# Mutating a nanobody against a bacterial BLUF domain-containing protein

Target sequence: MHHIIYLSLAVKPFTSEQLEKLLAVARRRNTELAITGILFYGNERFLQVLEGEEEAVRAVYASIKRDPRHQNIITYANKPITQRAFTLP

Starting nanobody: QVQLQESGGGLVQPGGSLRLSCAASGTSSRLYLMGWYRQAPGKERELVASILFFGYTEYAESVEGRFTISRDNVKNTLYLQMNSLKPEDTAMYYCRDILSDSWGQGTQVTVSS

A model of the two together, with the target as the first chain:
């Protein structure tokens, strides 16, 4: 079990509709990969927790880092964990 | 904007302990990521410890095992318990709400050799 926690800055402010679409895509992907966590957006910044198998979490984070809709990505944590803190994808 | 007020700094002998507090107030709804920073004379401000709203913590290597960050969500207060203090811990200590980039005014900690 592994987690990655990161911060980032949105390139442009997200509307509610854009956030709903982002969450829908993220939840589907995370469900397929058995990834749980949380995504917060406020002050044009993202904070996300990704929990799951190391290879899956690292692959998802690599895709997140390539997403041009945000920048200034800071990895807050990237390490093994003993149990999940969240139950939802 | 959240308003942050530090307290609990002072003069302490090496090996001693202090507990810093940071009271948060204002219009912000949720404080998702809070941290303690310090700045020694002539040095850059550095992250000492941080805590997420669900209790996950991170520490600078230099303080791990000696300092403990915690929070009281009822009182909206962030704490830093500092044990086994060393002269190199002498600095101005700041509380920060990291996502809003809001800072307190700081509280001085001095560890006399």

The site is a largely hydrophobic face of the target's β-strands, including Ile5, Leu7, Phe40, Leu47, Val49 and Tyr76, together with polar His3 and Lys79 and the loop residues Ala85 and Phe86. The nanobody meets it mainly through CDR2, with support from CDR1 and CDR3. Residues are numbered sequentially along each chain, without an antibody numbering scheme.

All structures and outcomes here are computational predictions, untested by experiment. Each candidate carries mutations in the binder and is compared with the template, the best design so far.

## Glutamate in place of Phe54, phenylalanine in place of Tyr56

In CDR2, Phe54 rests against target Val49, Ala85 and Phe86. Tyr56 lies on target His3, Ile5, Tyr76 and Ala77 and hydrogen-bonds to Lys79. This candidate should bind far less tightly than the template, which is retained. No reliable pose emerges. Charge on a hydrophobic patch, loss of the hydroxyl, or both may be responsible.

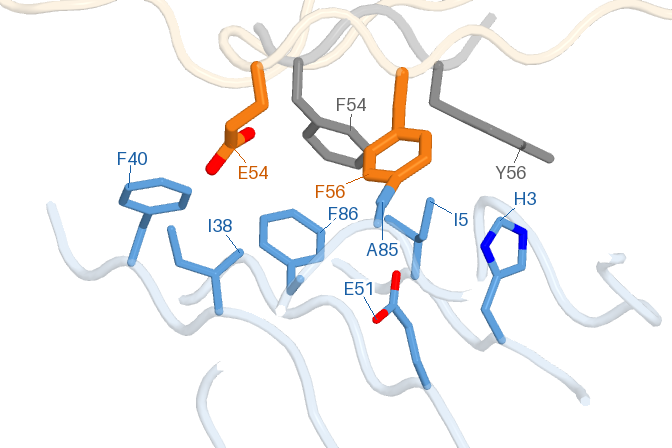
Glu54 and Phe56 near target His3, Ile5 and Phe86, with old side chains gray, new ones orange and target residues blue. Only one of the repeated predictions is pictured each time, with dashes for its possible hydrogen bonds; the description keeps to bonds found in a majority of the models.

## Methionine in place of Phe54, leucine in place of Tyr56

The same rings, over target Val49 and Ile5 respectively, give way to nonaromatic side chains. The predicted interaction is weaker than the template's, and its geometry is uncertain. Hydrophobicity alone apparently does not replace this pair.

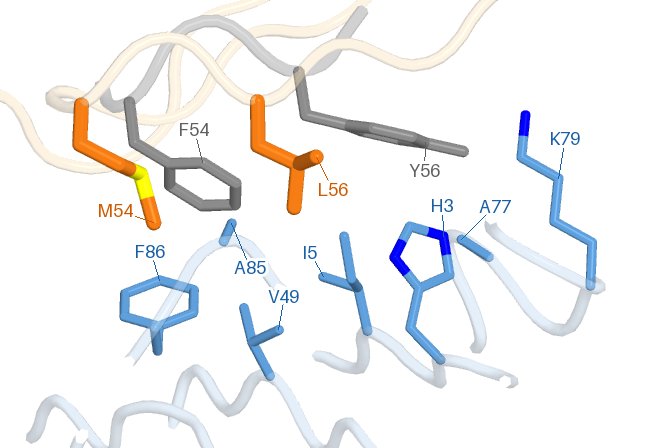
Met54 and Leu56 with target Ile5, Val49, Lys79 and Phe86.

## Proline in place of Phe54

Only the ring covering target Val49, Ala85 and Phe86 changes. The expected result is impaired binding. The binder cannot be placed with confidence, perhaps because proline both reduces packing and constrains the CDR2 backbone.

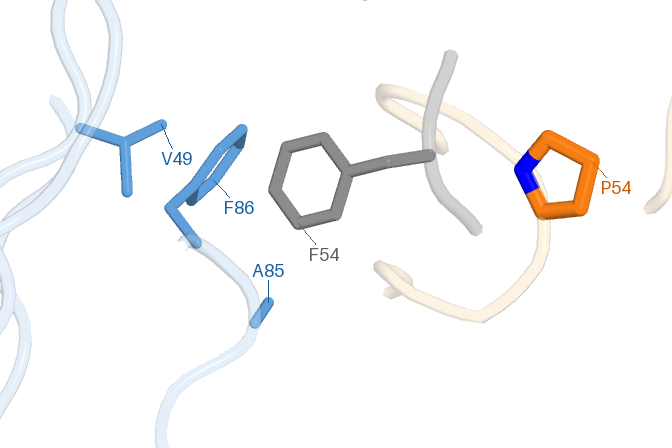
Pro54 with target Val49, Ala85 and Phe86.

## Aspartate in place of Leu52, lysine in place of Glu58

Leu52 in CDR2 nestles among target Ile5, Leu47 and Tyr76, while Glu58 touches Tyr76 and forms a salt bridge with target Lys79. The candidate should bind much less tightly. Its pose is unresolved, but either burying a carboxylate or setting lysine against lysine could be costly.

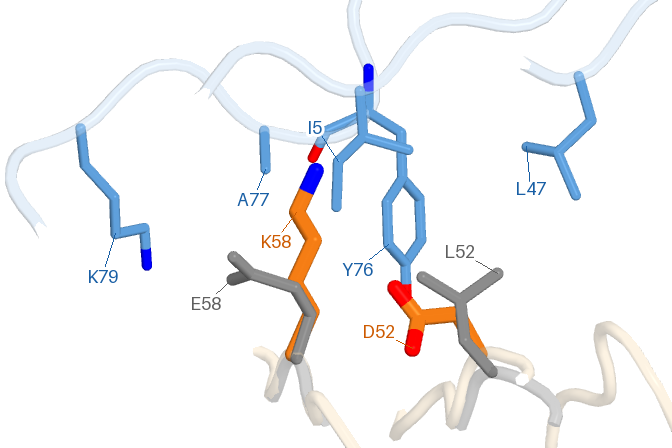
Asp52 and Lys58 overlaid on the template's pose, with target Ile5, Leu47 and Lys79.

## Tyrosine in place of Ile98, isoleucine in place of Leu99

In CDR3, Ile98 grazes target Leu7, and Leu99 leans on target Phe40 and Leu47. With these mutations, the modelled interaction is far weaker and lacks a dependable pose. Extra bulk at 98 or branching near the backbone at 99 may disturb the loop.

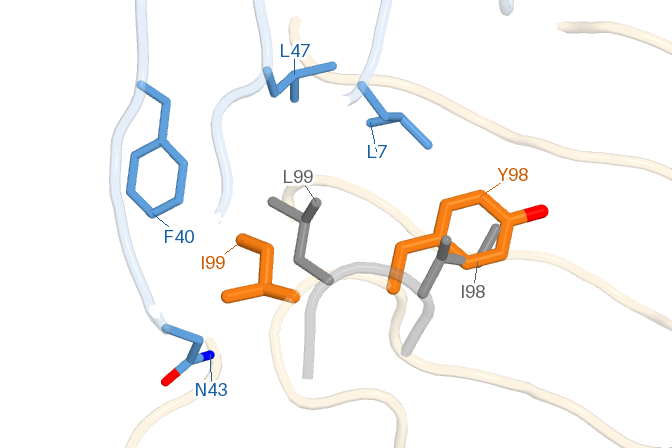
Tyr98 and Ile99 overlaid on the template's pose, with target Leu7, Phe40 and Leu47.

## Glycine in place of Leu33, serine in place of Tyr56

Leu33 in CDR1 contacts target Leu7 and Tyr76, and Tyr56 spans the target from His3 to Lys79. Predicted binding is severely impaired. No arrangement is clearly favored, plausibly because both mutations strip away packing surface.

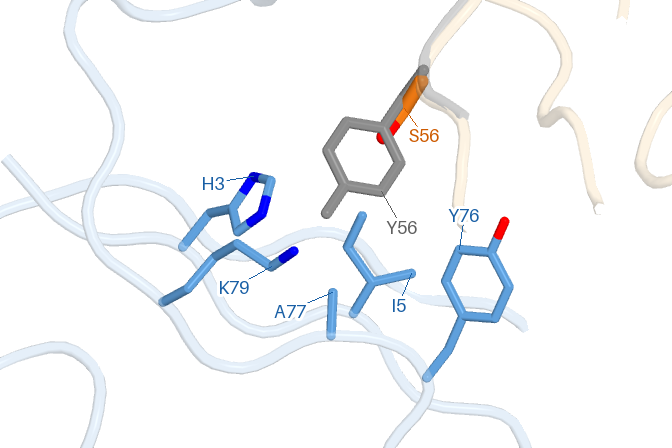
Ser56 overlaid on the template's pose, with target His3, Ile5 and Lys79.

## Tyrosine in place of Leu52

The leucine amid target Ile5, Leu47 and Tyr76 becomes a larger aromatic residue. This candidate should bind far less tightly. Its placement is uncertain, and the ring may not fit the space that leucine fills.

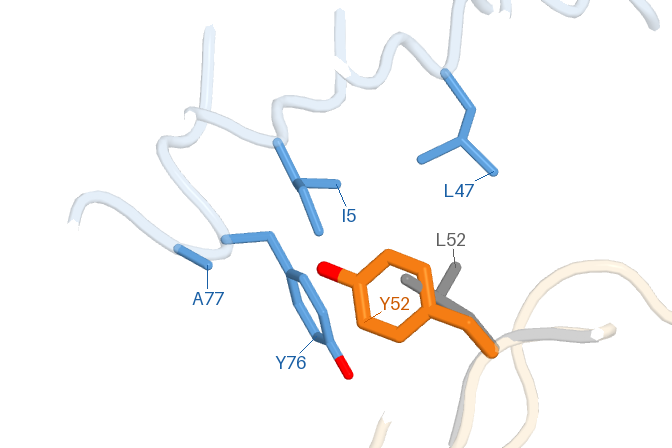
Tyr52 overlaid on the template's pose, with target Ile5, Leu47 and Tyr76.

## Isoleucine in place of Phe53

Phe53 in CDR2 meets target Phe86. Carrying isoleucine, the binder forms a much weaker predicted interaction, without a settled pose. The contact between aromatic rings probably provides something a shorter, branched side chain cannot.

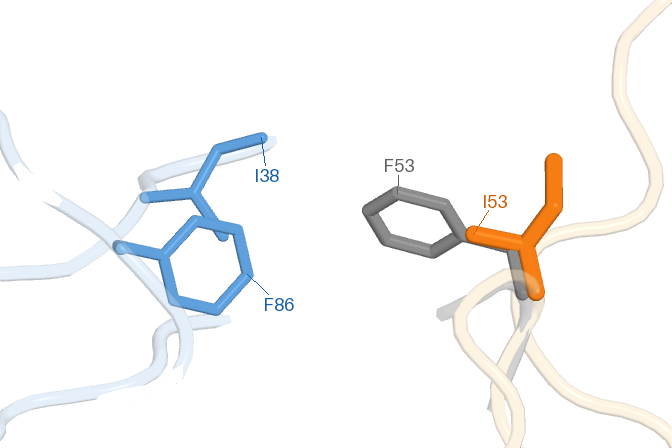
Ile53 overlaid on the template's pose, with target Ile38 and Phe86.

## Arginine in place of Tyr56

Tyr56 combines packing around target Ile5 with its hydrogen bond to Lys79. The mutation is expected to impair binding greatly. No trustworthy pose results. Arginine lacks the ring and may also be repelled by the target's lysine.

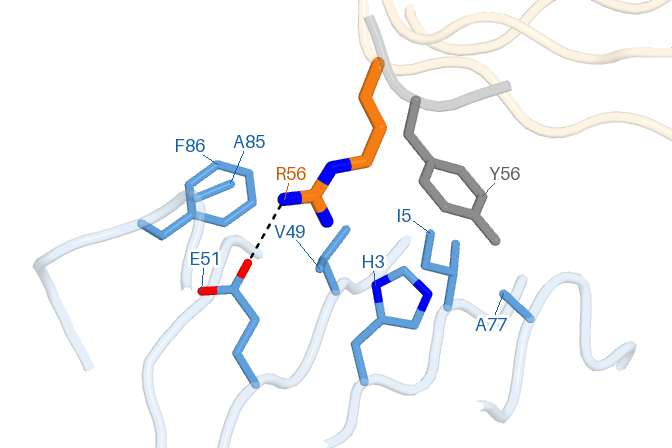
Arg56 with target His3, Ile5 and Glu51.

## Glycine in place of Leu52, serine in place of Thr57

Leu52 sits against target Ile5, Leu47 and Tyr76, whereas Thr57 in CDR2 only brushes Tyr76. The candidate should bind less tightly, and its orientation is unclear. Glycine may leave a cavity, although serine could also contribute.

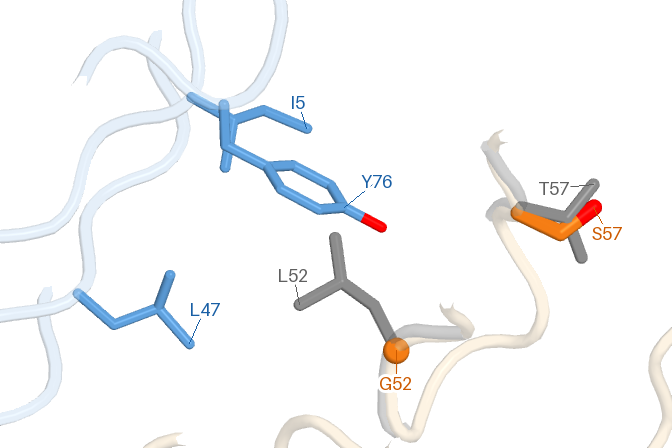
Gly52 and Ser57 overlaid on the template's pose, with target Ile5, Leu47 and Tyr76.

## Asparagine in place of Phe54, histidine in place of Glu58

Phe54 covers target Val49, Ala85 and Phe86, and Glu58 pairs with target Lys79. The predicted interaction roughly matches that of the template, which stays in place. Asn54 makes only glancing contact with target Ile5, and His58 lies against target Ile74 and Tyr76. Meanwhile, the backbones of binder Ile98 and Leu99 hydrogen-bond to target Asn43, which binder Asp101 also contacts. These gains may offset the lost ring and salt bridge.

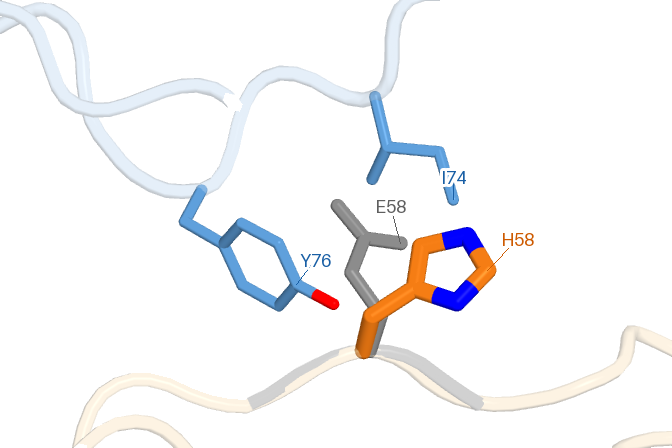
His58 with target Ile74 and Tyr76, the old binder overlaid on the new pose.

## Methionine in place of Thr57

Thr57 has just a marginal contact with target Tyr76. The computed consequence is a large impairment, with no reliable pose. The contacts do not explain it, though threonine may help shape CDR2.

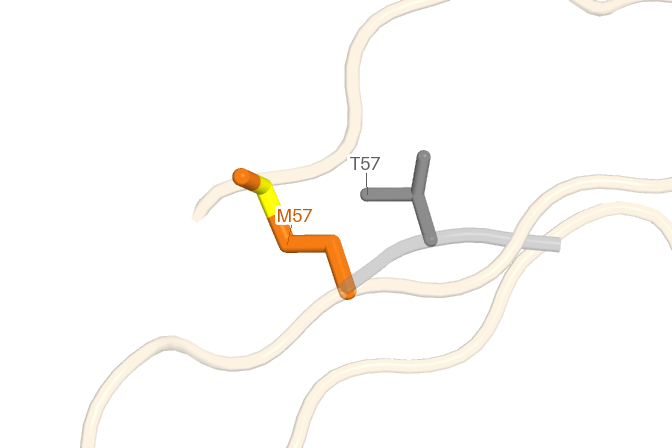
Met57, with no target residue near enough to be drawn.

## Methionine in place of Leu52, alanine in place of Ser100

Leu52 occupies the patch around target Ile5, and Ser100 in CDR3 skims target Asn43. This candidate should bind much less tightly. Its geometry is unresolved, and a poorer fit by flexible methionine cannot be separated from the loss of serine's hydroxyl.

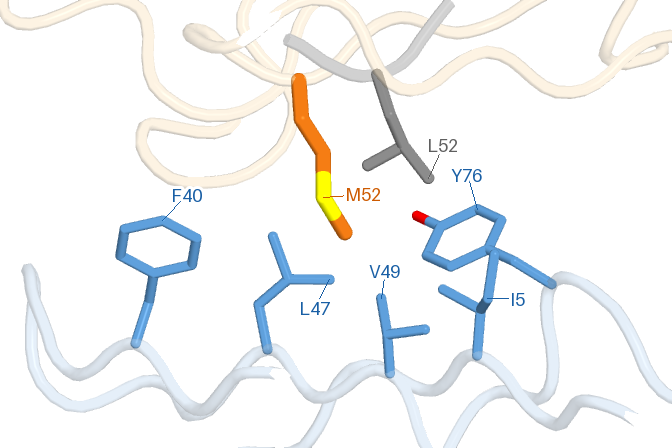
Met52 with target Ile5, Leu47 and Tyr76.

## Tyrosine in place of Thr57, alanine in place of Ser100

Both original residues lie at the interface's edge, lightly touching target Tyr76 and Asn43 respectively. The modelled interaction is far weaker, and the binder finds no definite position. As with methionine, a large residue at 57 may disturb CDR2, but alanine's share is unknown.

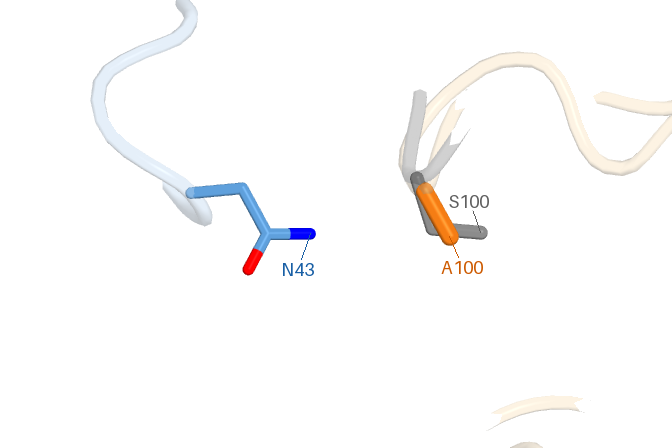
Ala100 overlaid on the template's pose, with target Asn43.

## Phenylalanine in place of Leu52

A wholly nonpolar ring replaces the leucine contacting target Ile5, Leu47 and Tyr76. Binding is predicted to suffer greatly, and the pose is uncertain. Since tyrosine fares similarly, shape seems a likelier problem than its hydroxyl.

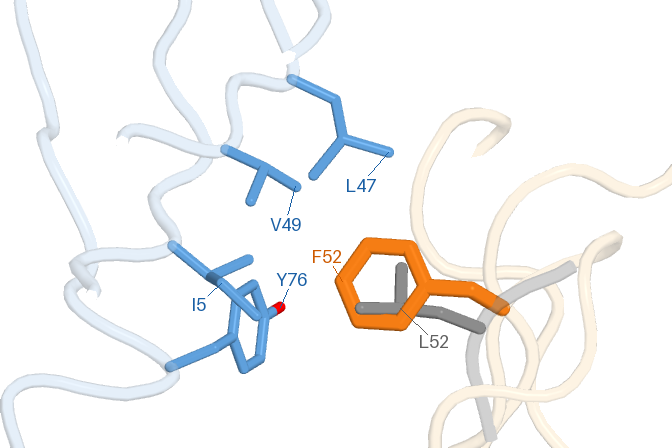
Phe52 with target Ile5, Leu47, Val49 and Tyr76.

## Alanine in place of Ile98, leucine in place of Ser100

Ile98 and Ser100 make faint contacts with target Leu7 and Asn43 respectively. This candidate should bind far more tightly, and it becomes the template. Ala98 grazes target Leu7, Arg45 and Tyr76, while the Leu100 backbone hydrogen-bonds to Asn43. Binder Leu33 gains contact with target Leu47, as does binder Leu99 with Arg45. Target Tyr76 loses its hydrogen bond from binder Ser50 and its packing with binder Leu52 and Tyr56. The pair may let CDR3 settle against the target, though neither mutation can be credited alone.

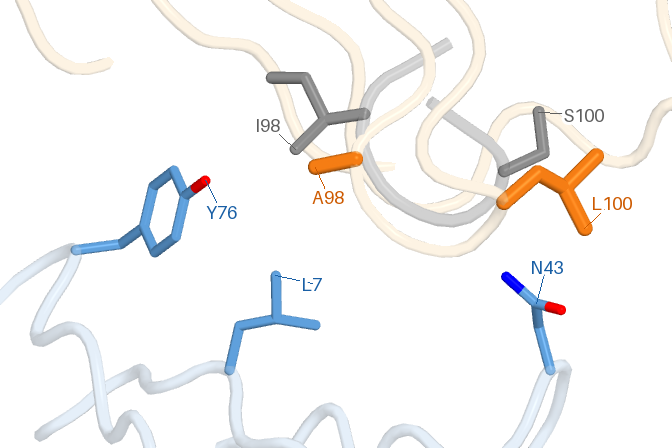
Ala98 and Leu100 with target Leu7, Asn43 and Tyr76.

## Tyrosine in place of Phe54

In the new template, Phe54 still rests on target Val49, Ala85 and Phe86. With tyrosine, the predicted interaction is stronger, and the mutation is carried forward. The ring keeps the same partners, so the contacts do not account for the gain. The hydroxyl may suit a partly exposed position.

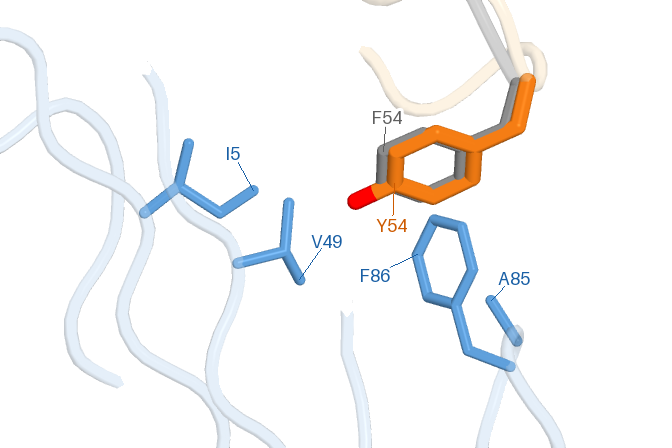
Tyr54 with target Val49, Ala85 and Phe86.

## Isoleucine in place of Ser50, methionine in place of Leu99

Ser50 in CDR2 now touches target Tyr76 without a hydrogen bond, and Leu99 contacts target Arg45. The expected result is enhanced binding, and both mutations are kept. Ile50 lies against Tyr76, while Met99 reaches target Gly42, Arg45 and Leu47 and makes a backbone hydrogen bond to Asn43. A more hydrophobic partner for the ring and methionine's longer reach may each help.

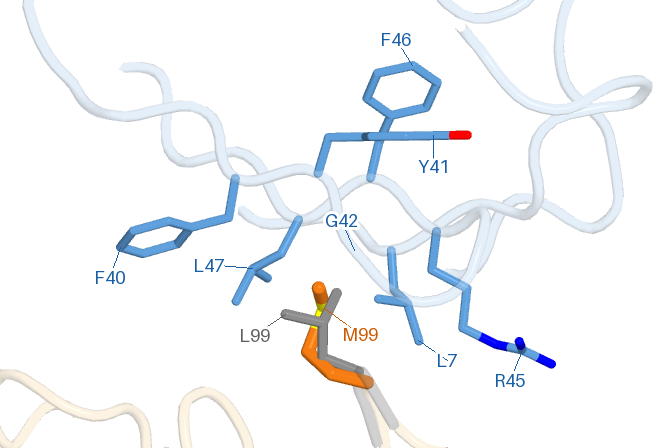
Met99 with target Gly42, Arg45 and Leu47.

## The resulting design

The best design overall carries Ile50, Tyr54, Ala98, Met99 and Leu100. It is predicted to bind far better than the starting nanobody, with a confidently modelled interface.

Final sequence: QVQLQESGGGLVQPGGSLRLSCAASGTSSRLYLMGWYRQAPGKERELVAIILFYGYTEYAESVEGRFTISRDNVKNTLYLQMNSLKPEDTAMYYCRDAMLDSWGQGTQVTVSS

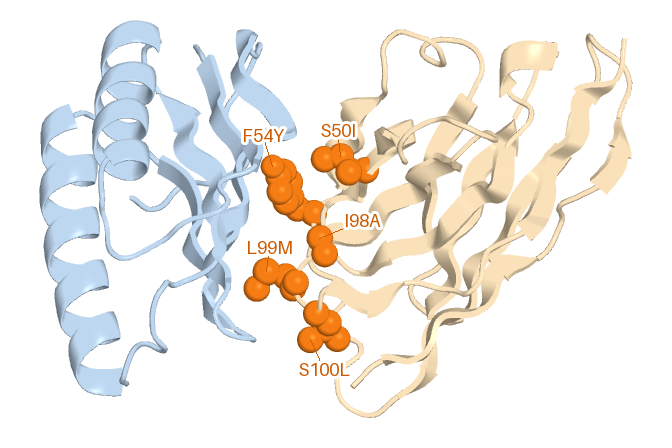
The final complex, with the target pale blue, the binder pale orange and mutated side chains as orange spheres.

## What this target wants from a binder

The predictions favor closely fitted hydrophobic residues in CDR2: leucine at 52 against target Ile5, phenylalanine at 53 against target Ile38, Phe40 and Phe86, and tyrosine at 54 over target Val49, Ala85 and Phe86. Tyrosine also suits 56, where it packs and, in the final model, hydrogen-bonds to target His3. Binder Leu33 and Ile50 flank target Tyr76, and binder Glu58 pairs with target Lys79. The ring at 54 and that salt bridge may be dispensable when other contacts compensate.

In CDR3, the favored combination is a small residue at 98, methionine at 99 and leucine at 100. The backbone here hydrogen-bonds to target Asn43, and binder Asp101 forms a salt bridge with target Arg45.

The predictions argue against aromatic rings at 52, isoleucine at 53, proline at 54, arginine at 56 and large residues at 57. Acidic residues on the hydrophobic face and the removal of packing side chains also look unfavorable, although that evidence comes largely from paired mutations.